Researcher: The target is a superfamily II DNA helicase from Mycobacteriales, possibly just one domain: MAEVFVIDRILTKPGQTRRFVDRYLAEYAPGARERGMTLQNVLVSPPIWFDDQSNTVTITWSLPSPLAWWQMTWQGRPDATVGQWWSAIDELVVERTRSVAAAAHDVDALCGEATDV

The starting binder is an antibody Fv: VH: EVQLVESGGGLVQPGGSLRLSCAASGFTISDKIIHWVRQAPGKGLEWVAKIEVAKNKKYYADSVKGRFTISADTSKNTAYLQMNSLRAEDTAVYYCSRQRITLLGVYFAYWGQGTLVTVSS VL: DIQMTQSPSSLSASVGDRVTITCRASQDIGNDLAWYQQKPGKAPKLLIYSASRLASGVPSRFSGSRSGTDFTLTISSLQPEDFATYYCQQFYSYGPFTFGQGTKVEIK

Here is the predicted structure of the unmutated complex.
């Protein structure tokens, strides 16, 4: 099965980027790993810890298959502590999005109606 | 072709037991998720149980928890539903189904023909 | 648990009619819904997945749509073979994957 990526894009409030990254890795990431996600990278743009400006933080996770993505999603949806963490961290955040992605060469297989033999 | 064939249904008294089988052909169940869904006569569909075969993880509807056990034998390519402490309200046609998962959606694409379980004195 | 409420519970229609069946979820479930057709004495058959995507081999007269928590199955021109009971099912919450109670379509 084709690998699936989950990408968090976070625009931080001015001066809050290091605090956001530290809390994300210490508080959110352990539960995300327990739900089956593998952390691929955490990128800060521009690559400066501003005192008084915002950064964009891009975090990429991977999962080995669409099944793993659904299992991760179904574990997270009923867990109120996941939503509560995101609500709390929003004090450091201007805006955030989460997207799902795959390698371009895998898209047809992931989106098509495959027939099992 | 992908097929699922249920067997093991029949007439049983309240408090009795039956074991249903779901024999798969055209695919291997080892990395699949198999469900049991039942339908009482003249009624709608009710999800009963599922097994994630690779991880041997099992889930049950509240109405059957503690009484029913789902299992799989990959060497026979067959899933099972052990039904104990049967009640009249368990009377139904029991279907097995294979869950299909794509990134776009989840659905039950493959169903067996069903096997009738009647719980009556 | 997520409740799926279908309406109507039954309907009668003539060949050629446009038939609309509705399923309402008790909470937001996104597009995580499938539609099934079941004929008497047979197993259910998948028609629609992801709320609006037509399953392979299903005639194009079937379509699905979503507005908020309301999901609609439409048969644009009812055919004799479309007599059946139709069920929706949600896949938003992992177990139980609850079904609607069904809608029986009968010919006049």
């Amino acid at each position: 099965m084709a690998e699936v990526f989950v990408i968090d894009r976070i625009l931080t409030k001015p001066g809050q980027t290091r605090r956001f990254v530290d809390r994300y890795l210490a508080e959110y990431a352990p539960g995300a790993r327990e739900r089956g996600m593998t952390l691929q990278n955490v990128l800060v743009s521009p690559p400066i810890w501003f005192d008084d400006q915002s950064n964009t933080v891009t975090i990429t996770w991977s999962l080995p298959s669409p099944l793993a993505w659904w299992q991760m999603t179904w574990q997270g949806r009923p867990d109120a502590t996941v939503g509560q963490w995101w609500s709390a961290i929003d004090e450091l955040v201007v805006e955030r999005t989460r997207s799902v992605a795959a390698a371009a060469h895998d898209v047809d297989a992931l989106c098509g109606e495959a027939t099992d033999v | 072709e992908v097929q699922l064939v249920e067997s093991g249904g029949g007439l049983v008294q309240p408090g009795g037991s039956l074991r249903l089988s779901c024999a798969a052909s055209g695919f291997t169940i080892s990395d699949k998720i198999i469900h049991w869904v039942r339908q009482a006569p003249g009624k709608g569909l009710e999800w009963v149980a599922k097994i994630e075969v690779a991880k041997n993880k099992k889930y049950y509807a509240d109405s059957v928890k503690g009484r029913f056990t789902i299992s799989a034998d990959t060497s026979k390519n067959t899933a099972y539903l052990q039904m104990n402490s049967l009640r009249a309200e368990d009377t139904a046609v029991y279907y097995c189904s294979r869950q299909r998962i794509t990134l776009l959606g989840v659905y039950f694409a493959y169903w067996g023909q069903g096997t009738l379980v009647t719980v009556s004195s | 648990d997520i409740q799926m409420t279908q309406s109507p519970s039954s309907l009668s229609a003539s060949v050629g009619d446009r038939v609309t069946i509705t399923c309402r979820a008790s909470q937001d479930i996104g597009n995580d819904l499938a539609w099934y057709q079941q004929k008497p004495g047979k197993a259910p058959k998948l028609l629609i997945y992801s709320a609006s995507r037509l399953a392979s081999g299903v005639p194009s007269r079937f379509s699905g749509s979503r507005s908020g928590t309301d999901f609609t199955l439409t048969i644009s021109s009812l055919q004799p073979e479309d007599f059946a009971t139709y069920y929706c099912q949600q896949f938003y919450s992992y177990g139980p994957f609850t079904f609607g109670q069904g809608t029986k379509v009968e010919i006049k």

What does the site look like?

Modeller: All structures and binding effects here are computed, not measured. Numbering is sequential along each chain. The target offers helical P66, L67, W69, W70, W74 and R77, strand residues V4 and V100, and a tail from L110 to V117. Heavy-chain CDR-H3 spans the hydrophobic surface and the tail, while the light chain gathers around W74 and R77.

Researcher: The first trial changes heavy-chain L to F at position 103 and light-chain Y to N at 92. Does it at least match the start?

Modeller: No, it is predicted to fall far short, with no reliable pose. Heavy-chain L103 nestles among target V4, W69 and V100, where a rigid ring may not fit. Light-chain Y92 lies against target R77 and hydrogen-bonds to the backbone of W74 and R77, which the shorter asparagine may not manage. The start remains the incumbent, our best design so far.

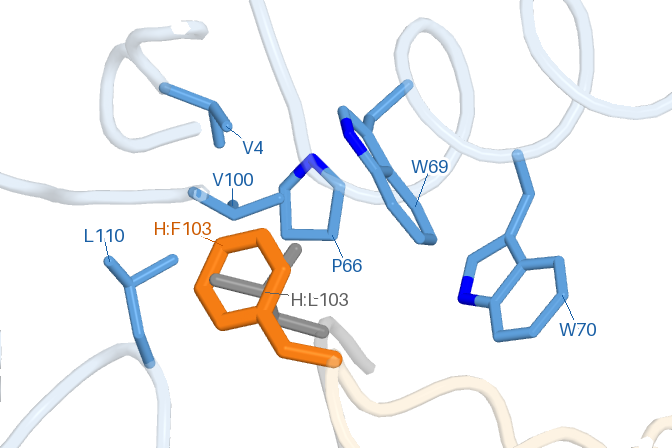
Heavy-chain L to F at position 103 near target V4, W69 and V100, with the old side chain gray, the new orange and target residues blue. Dashes in these pictures mark polar contacts in a single prediction; some don't hold up in repeat predictions, and the text doesn't count them.

Researcher: Is a variant with heavy-chain R to N at position 98, Q to W at 99 and V to R at 106 a stronger binder?

Modeller: No, it is predicted to be weaker, and its placement is uncertain. Asparagine cannot reproduce the salt bridge from R98 to target D116. Arginine puts a charge where V106 meets target W70 and W74, and tryptophan adds bulk where Q99 only grazes W74. Any of these could be responsible.

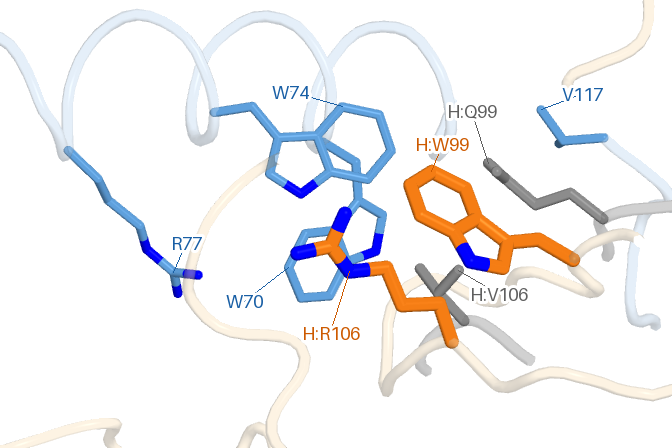
Heavy-chain V to R at position 106 and Q to W at 99, with target W70, W74 and R77.

Researcher: True or false: heavy-chain I to V at position 33 and T to I at 102, with light-chain F to Y at 91, would boost affinity.

Modeller: True, predicted affinity rises, making this the incumbent. Heavy-chain I102 keeps its backbone hydrogen bond to target W70 and adds contact with G112, while neighbouring L103 gains P66 and C111. Light-chain Y91 keeps its bond to the backbone of target W74 and now leans on W70. Heavy-chain 33 still only brushes L67. Fuller hydrophobic packing is a plausible explanation.

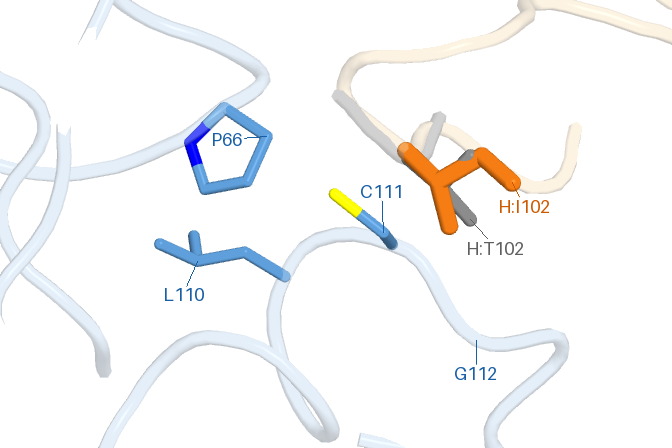
Heavy-chain T to I at position 102, with target P66, C111 and G112.

Researcher: Does heavy-chain V to L at position 106, with light-chain S to N at 93 and G to P at 95, hold up against the incumbent?

Modeller: No, it falls short in the prediction. Heavy-chain L106 meets the same two target tryptophans as valine. Light-chain N93 only skims the target, and position 95 makes no lasting contact either way. The contacts do not explain the drop.

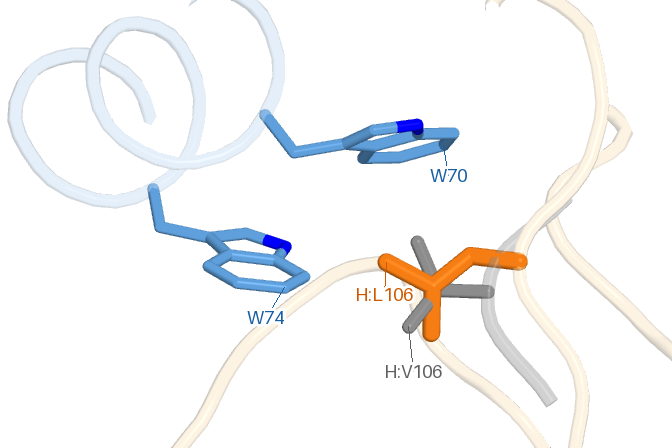
Heavy-chain V to L at position 106, with target W70 and W74.

Researcher: Do heavy-chain R to I at position 100 and light-chain Y to R at 49 make a stronger binder?

Modeller: No, a weaker one is predicted. Heavy-chain R100 rests against target E113 and hydrogen-bonds to the backbone of A114; isoleucine, with no side-chain donor, loses both. Light-chain R49, in the framework, replaces packing against E113 with a salt bridge, apparently without compensating.

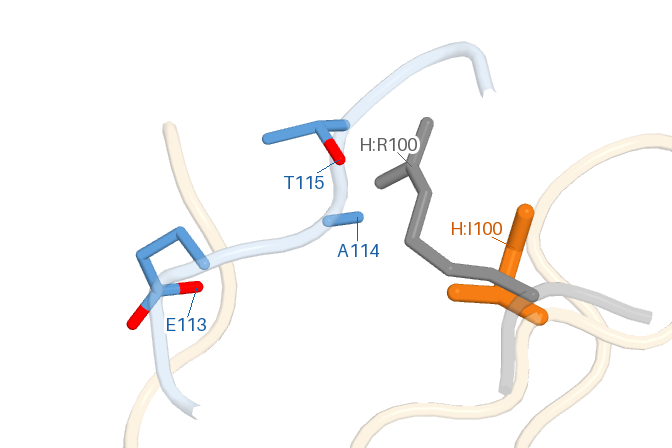
Heavy-chain R to I at position 100, with target E113, A114 and T115.

Researcher: True or false: heavy-chain K to Q at position 55, R to K at 100 and L to P at 104 would raise affinity.

Modeller: False; predicted affinity stays about level, so the incumbent stands. K100 hydrogen-bonds to the backbone of target E113 and T115, suggesting that another long, positive donor can serve here. P104 keeps the contact with target C111. Q55 loses a hydrogen bond to target Q71, while light-chain Y49 gains one to E113.

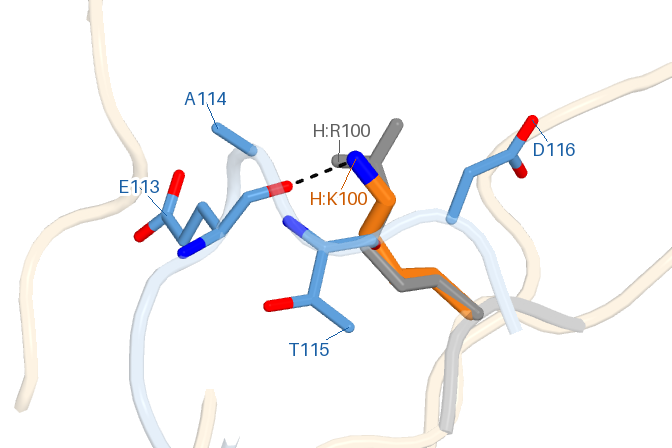
Heavy-chain R to K at position 100, with target E113, A114 and T115.

Researcher: I need something at least as good as the incumbent. Does heavy-chain I to V at position 101 and V to I at 106, with light-chain F to Y at 97, clear that bar?

Modeller: No, it is predicted to fall short. Heavy-chain V101 keeps target P66 and L67 but loses W70, while I106 adds no new partner. Light-chain Y97 hardly reaches target W74, which phenylalanine sits against. Thinner coverage of the tryptophans may be the cost.

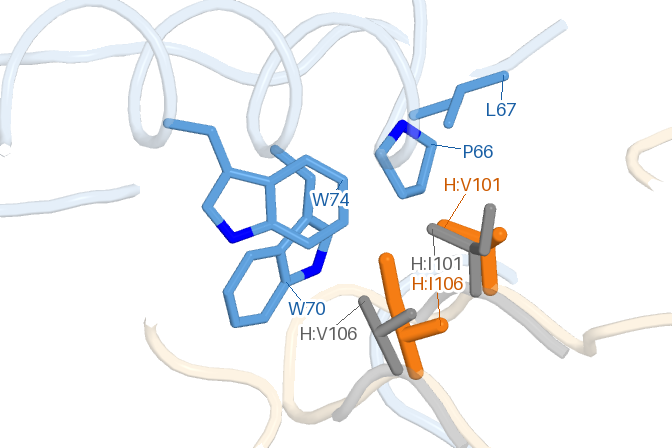
Heavy-chain I to V at position 101 and V to I at 106, with target P66, L67, W70 and W74.

Researcher: Is binding stronger with heavy-chain K to L at positions 32 and 55, and light-chain S to W at 93?

Modeller: No, it is modelled as weaker. Light-chain W93 gains packing against target W74 and P78, but the leucines give up hydrogen bonds to the V117 backbone and to Q71. The salt bridge between heavy-chain R98 and target D116 also disappears. The polar losses seem to outweigh the added surface.

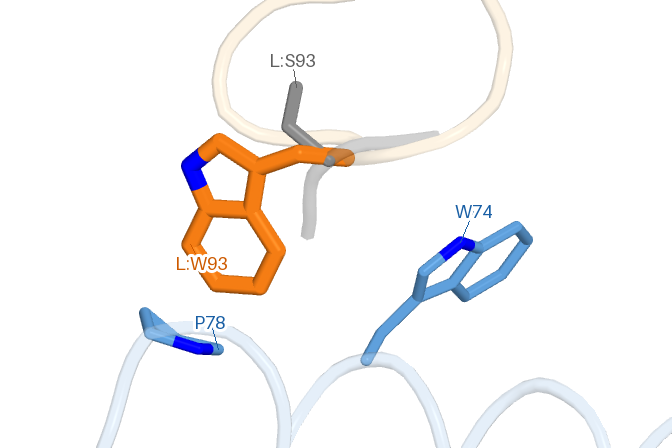
Light-chain S to W at position 93, with target W74 and P78.

Researcher: True or false: heavy-chain I to V at position 101 and L to F at 104, with light-chain G to D at 30, would boost affinity.

Modeller: True, computed affinity goes up, and all three changes enter the incumbent. This time heavy-chain V101 holds target P66, L67 and W70, so valine itself need not forfeit W70. F104 meets C111 as leucine does. Light-chain D30 brings a negative charge near target R77, though they scarcely touch. Heavy-chain L103 loses C111, and light-chain Y49 and S56 lose E113, so the contacts leave the gain largely unexplained.

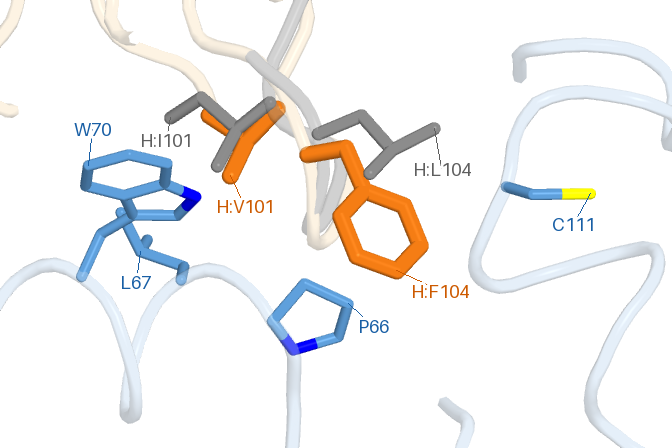
Heavy-chain I to V at position 101 and L to F at 104, with target P66, L67, W70 and C111.

Researcher: Does heavy-chain R to F at position 100, with light-chain D to N at 32 and Y to F at 94, at least equal the incumbent?

Modeller: No, the prediction puts it lower. Heavy-chain R100 now bonds to the backbone of target G112 and A114 and forms a salt bridge with D116; phenylalanine merely rests on A114. Light-chain N32 reduces a salt bridge with target R77 to a hydrogen bond, while F94 keeps W74. Losing two charge pairs probably matters.

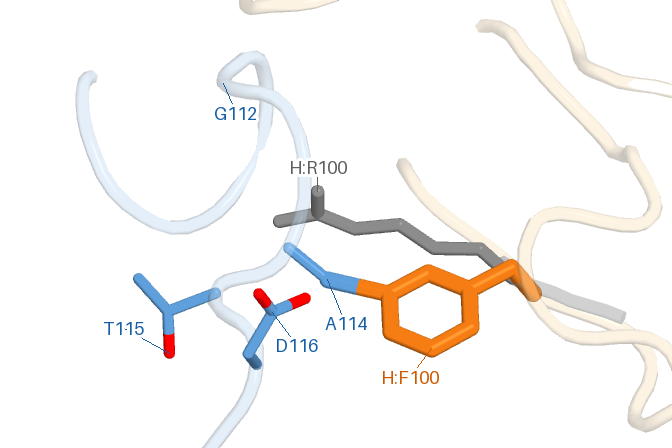
Heavy-chain R to F at position 100, with target G112, A114 and D116.

Researcher: Do heavy-chain R to L at position 100 and light-chain D to E at 32 and Y to M at 92 strengthen binding?

Modeller: No, predicted binding is far weaker, and no dependable pose emerges. Leucine cannot make arginine's bonds to the target's tail. The other changes alter both light-chain partners of target R77: glutamate keeps the charge but is longer, and methionine removes the ring. Both trials replacing Y92 lose the pose, though neither isolates it.

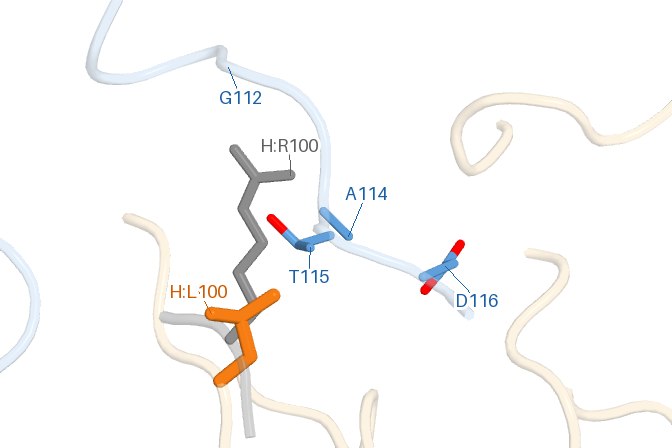
Heavy-chain R to L at position 100, with target G112, A114 and D116.

Researcher: True or false: heavy-chain Q to M at position 99 and light-chain G to P at 95 would improve affinity.

Modeller: True, predicted affinity increases, and this becomes the incumbent. Where Q99 only grazes target L67, M99 lies against V117 and pairs with it backbone to backbone. Heavy-chain K32 and V33 pick up target D116, while R100 gives up bonding to A114 and packing against D116, and V101 loses P66. The tail appears to settle into a new grip. Light-chain P95, also present in an earlier losing trial, still makes no lasting contact, though it might stiffen its loop.

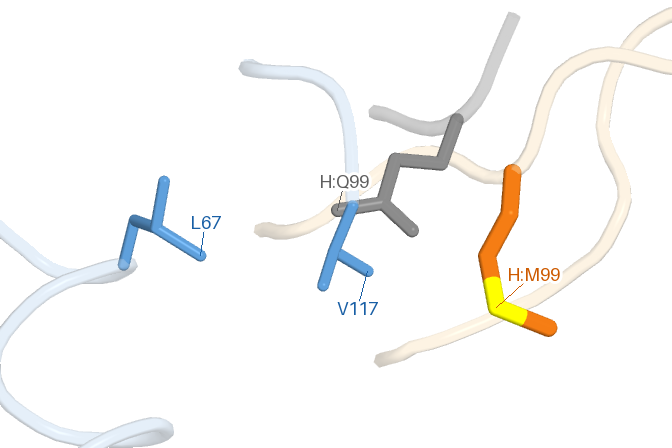
Heavy-chain Q to M at position 99, with target L67 and V117.

Researcher: Does heavy-chain L to W at position 103 and G to S at 105, with light-chain Y to E at 94, keep pace with the incumbent?

Modeller: No, it is predicted to fall far behind. Heavy-chain W103 leaves the pocket of target V4, P66, W69 and V100 for L110, and F104 partly takes its place. Positions 102 and 103 lose their backbone bonds to target W70, and S105 loses glycine's faint contact there. Light-chain E94 still meets W74. Tryptophan seems too large for the pocket, displacing the loop.

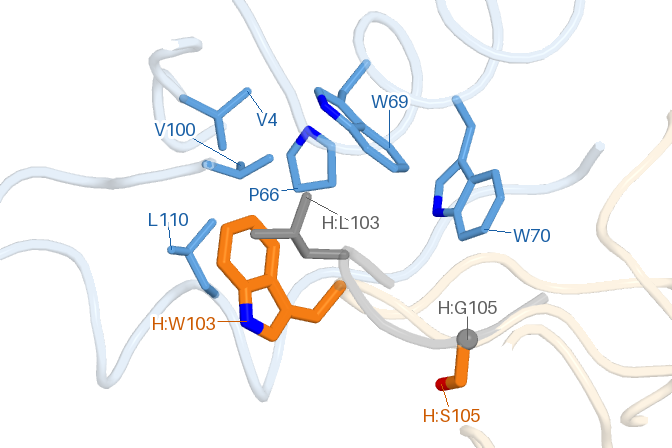
Heavy-chain L to W at position 103 and G to S at 105, with target V4, W69, W70, V100 and L110.

Researcher: Is a variant with heavy-chain K to Q at position 32 and V to W at 106, plus light-chain Y to W at 94, a stronger binder?

Modeller: No, it is predicted to be far weaker. Heavy-chain W106 adds target L67 and V117 to its contacts, and light-chain W94 keeps W74. But heavy-chain Q32 nearly lets go of target D116, V33 loses its hydrogen bond there, and light-chain Y91 loses its bond to W74. The extra bulk may push these partners apart.

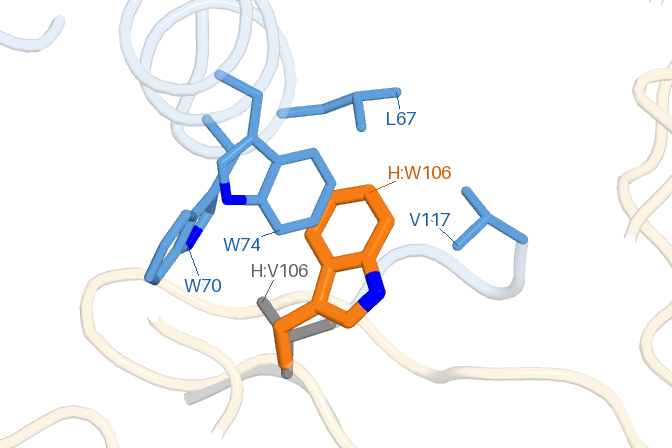
Heavy-chain V to W at position 106, with target L67, W70, W74 and V117.

Researcher: Which design is best overall?

Modeller: The incumbent from the twelfth trial, predicted to bind far better than the start, with a confidently modelled interface: VH: EVQLVESGGGLVQPGGSLRLSCAASGFTISDKVIHWVRQAPGKGLEWVAKIEVAKNKKYYADSVKGRFTISADTSKNTAYLQMNSLRAEDTAVYYCSRMRVILFGVYFAYWGQGTLVTVSS VL: DIQMTQSPSSLSASVGDRVTITCRASQDIDNDLAWYQQKPGKAPKLLIYSASRLASGVPSRFSGSRSGTDFTLTISSLQPEDFATYYCQQYYSYPPFTFGQGTKVEIK

It carries heavy-chain V33, M99, V101, I102 and F104, and light-chain D30, Y91 and P95.

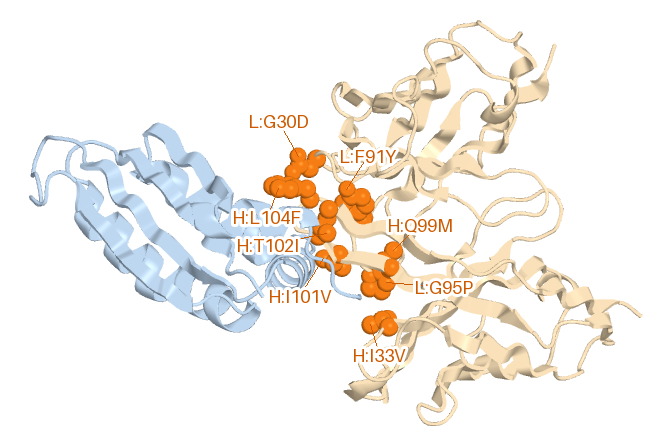
The final complex, with the target pale blue, the binder pale orange and side chains that differ from the start as orange spheres.

Researcher: What does this target want from a binder?

Modeller: Changes always come in groups, so single-position preferences are inferences. The predictions favor moderately sized aliphatic side chains in CDR-H3: leucine at 103 in the pocket by target V4 and W69, valine at 101 and isoleucine at 102 near W70, and valine at 106 against W70 and W74. Light-chain aromatics at 91, 92, 94 and 97 surround target W74, with light-chain D32 and Y92 holding R77.

Along the target's tail, they favor heavy-chain M99 against V117, K32, V33 and R98 around D116, and arginine or lysine at 100, although R100 ends up only packing against A114. They disfavor aromatics at heavy-chain 103, anything larger than valine at 106, hydrophobic replacements at 100, losing light-chain Y92, and bulk gained at the expense of hydrogen bonds and salt bridges.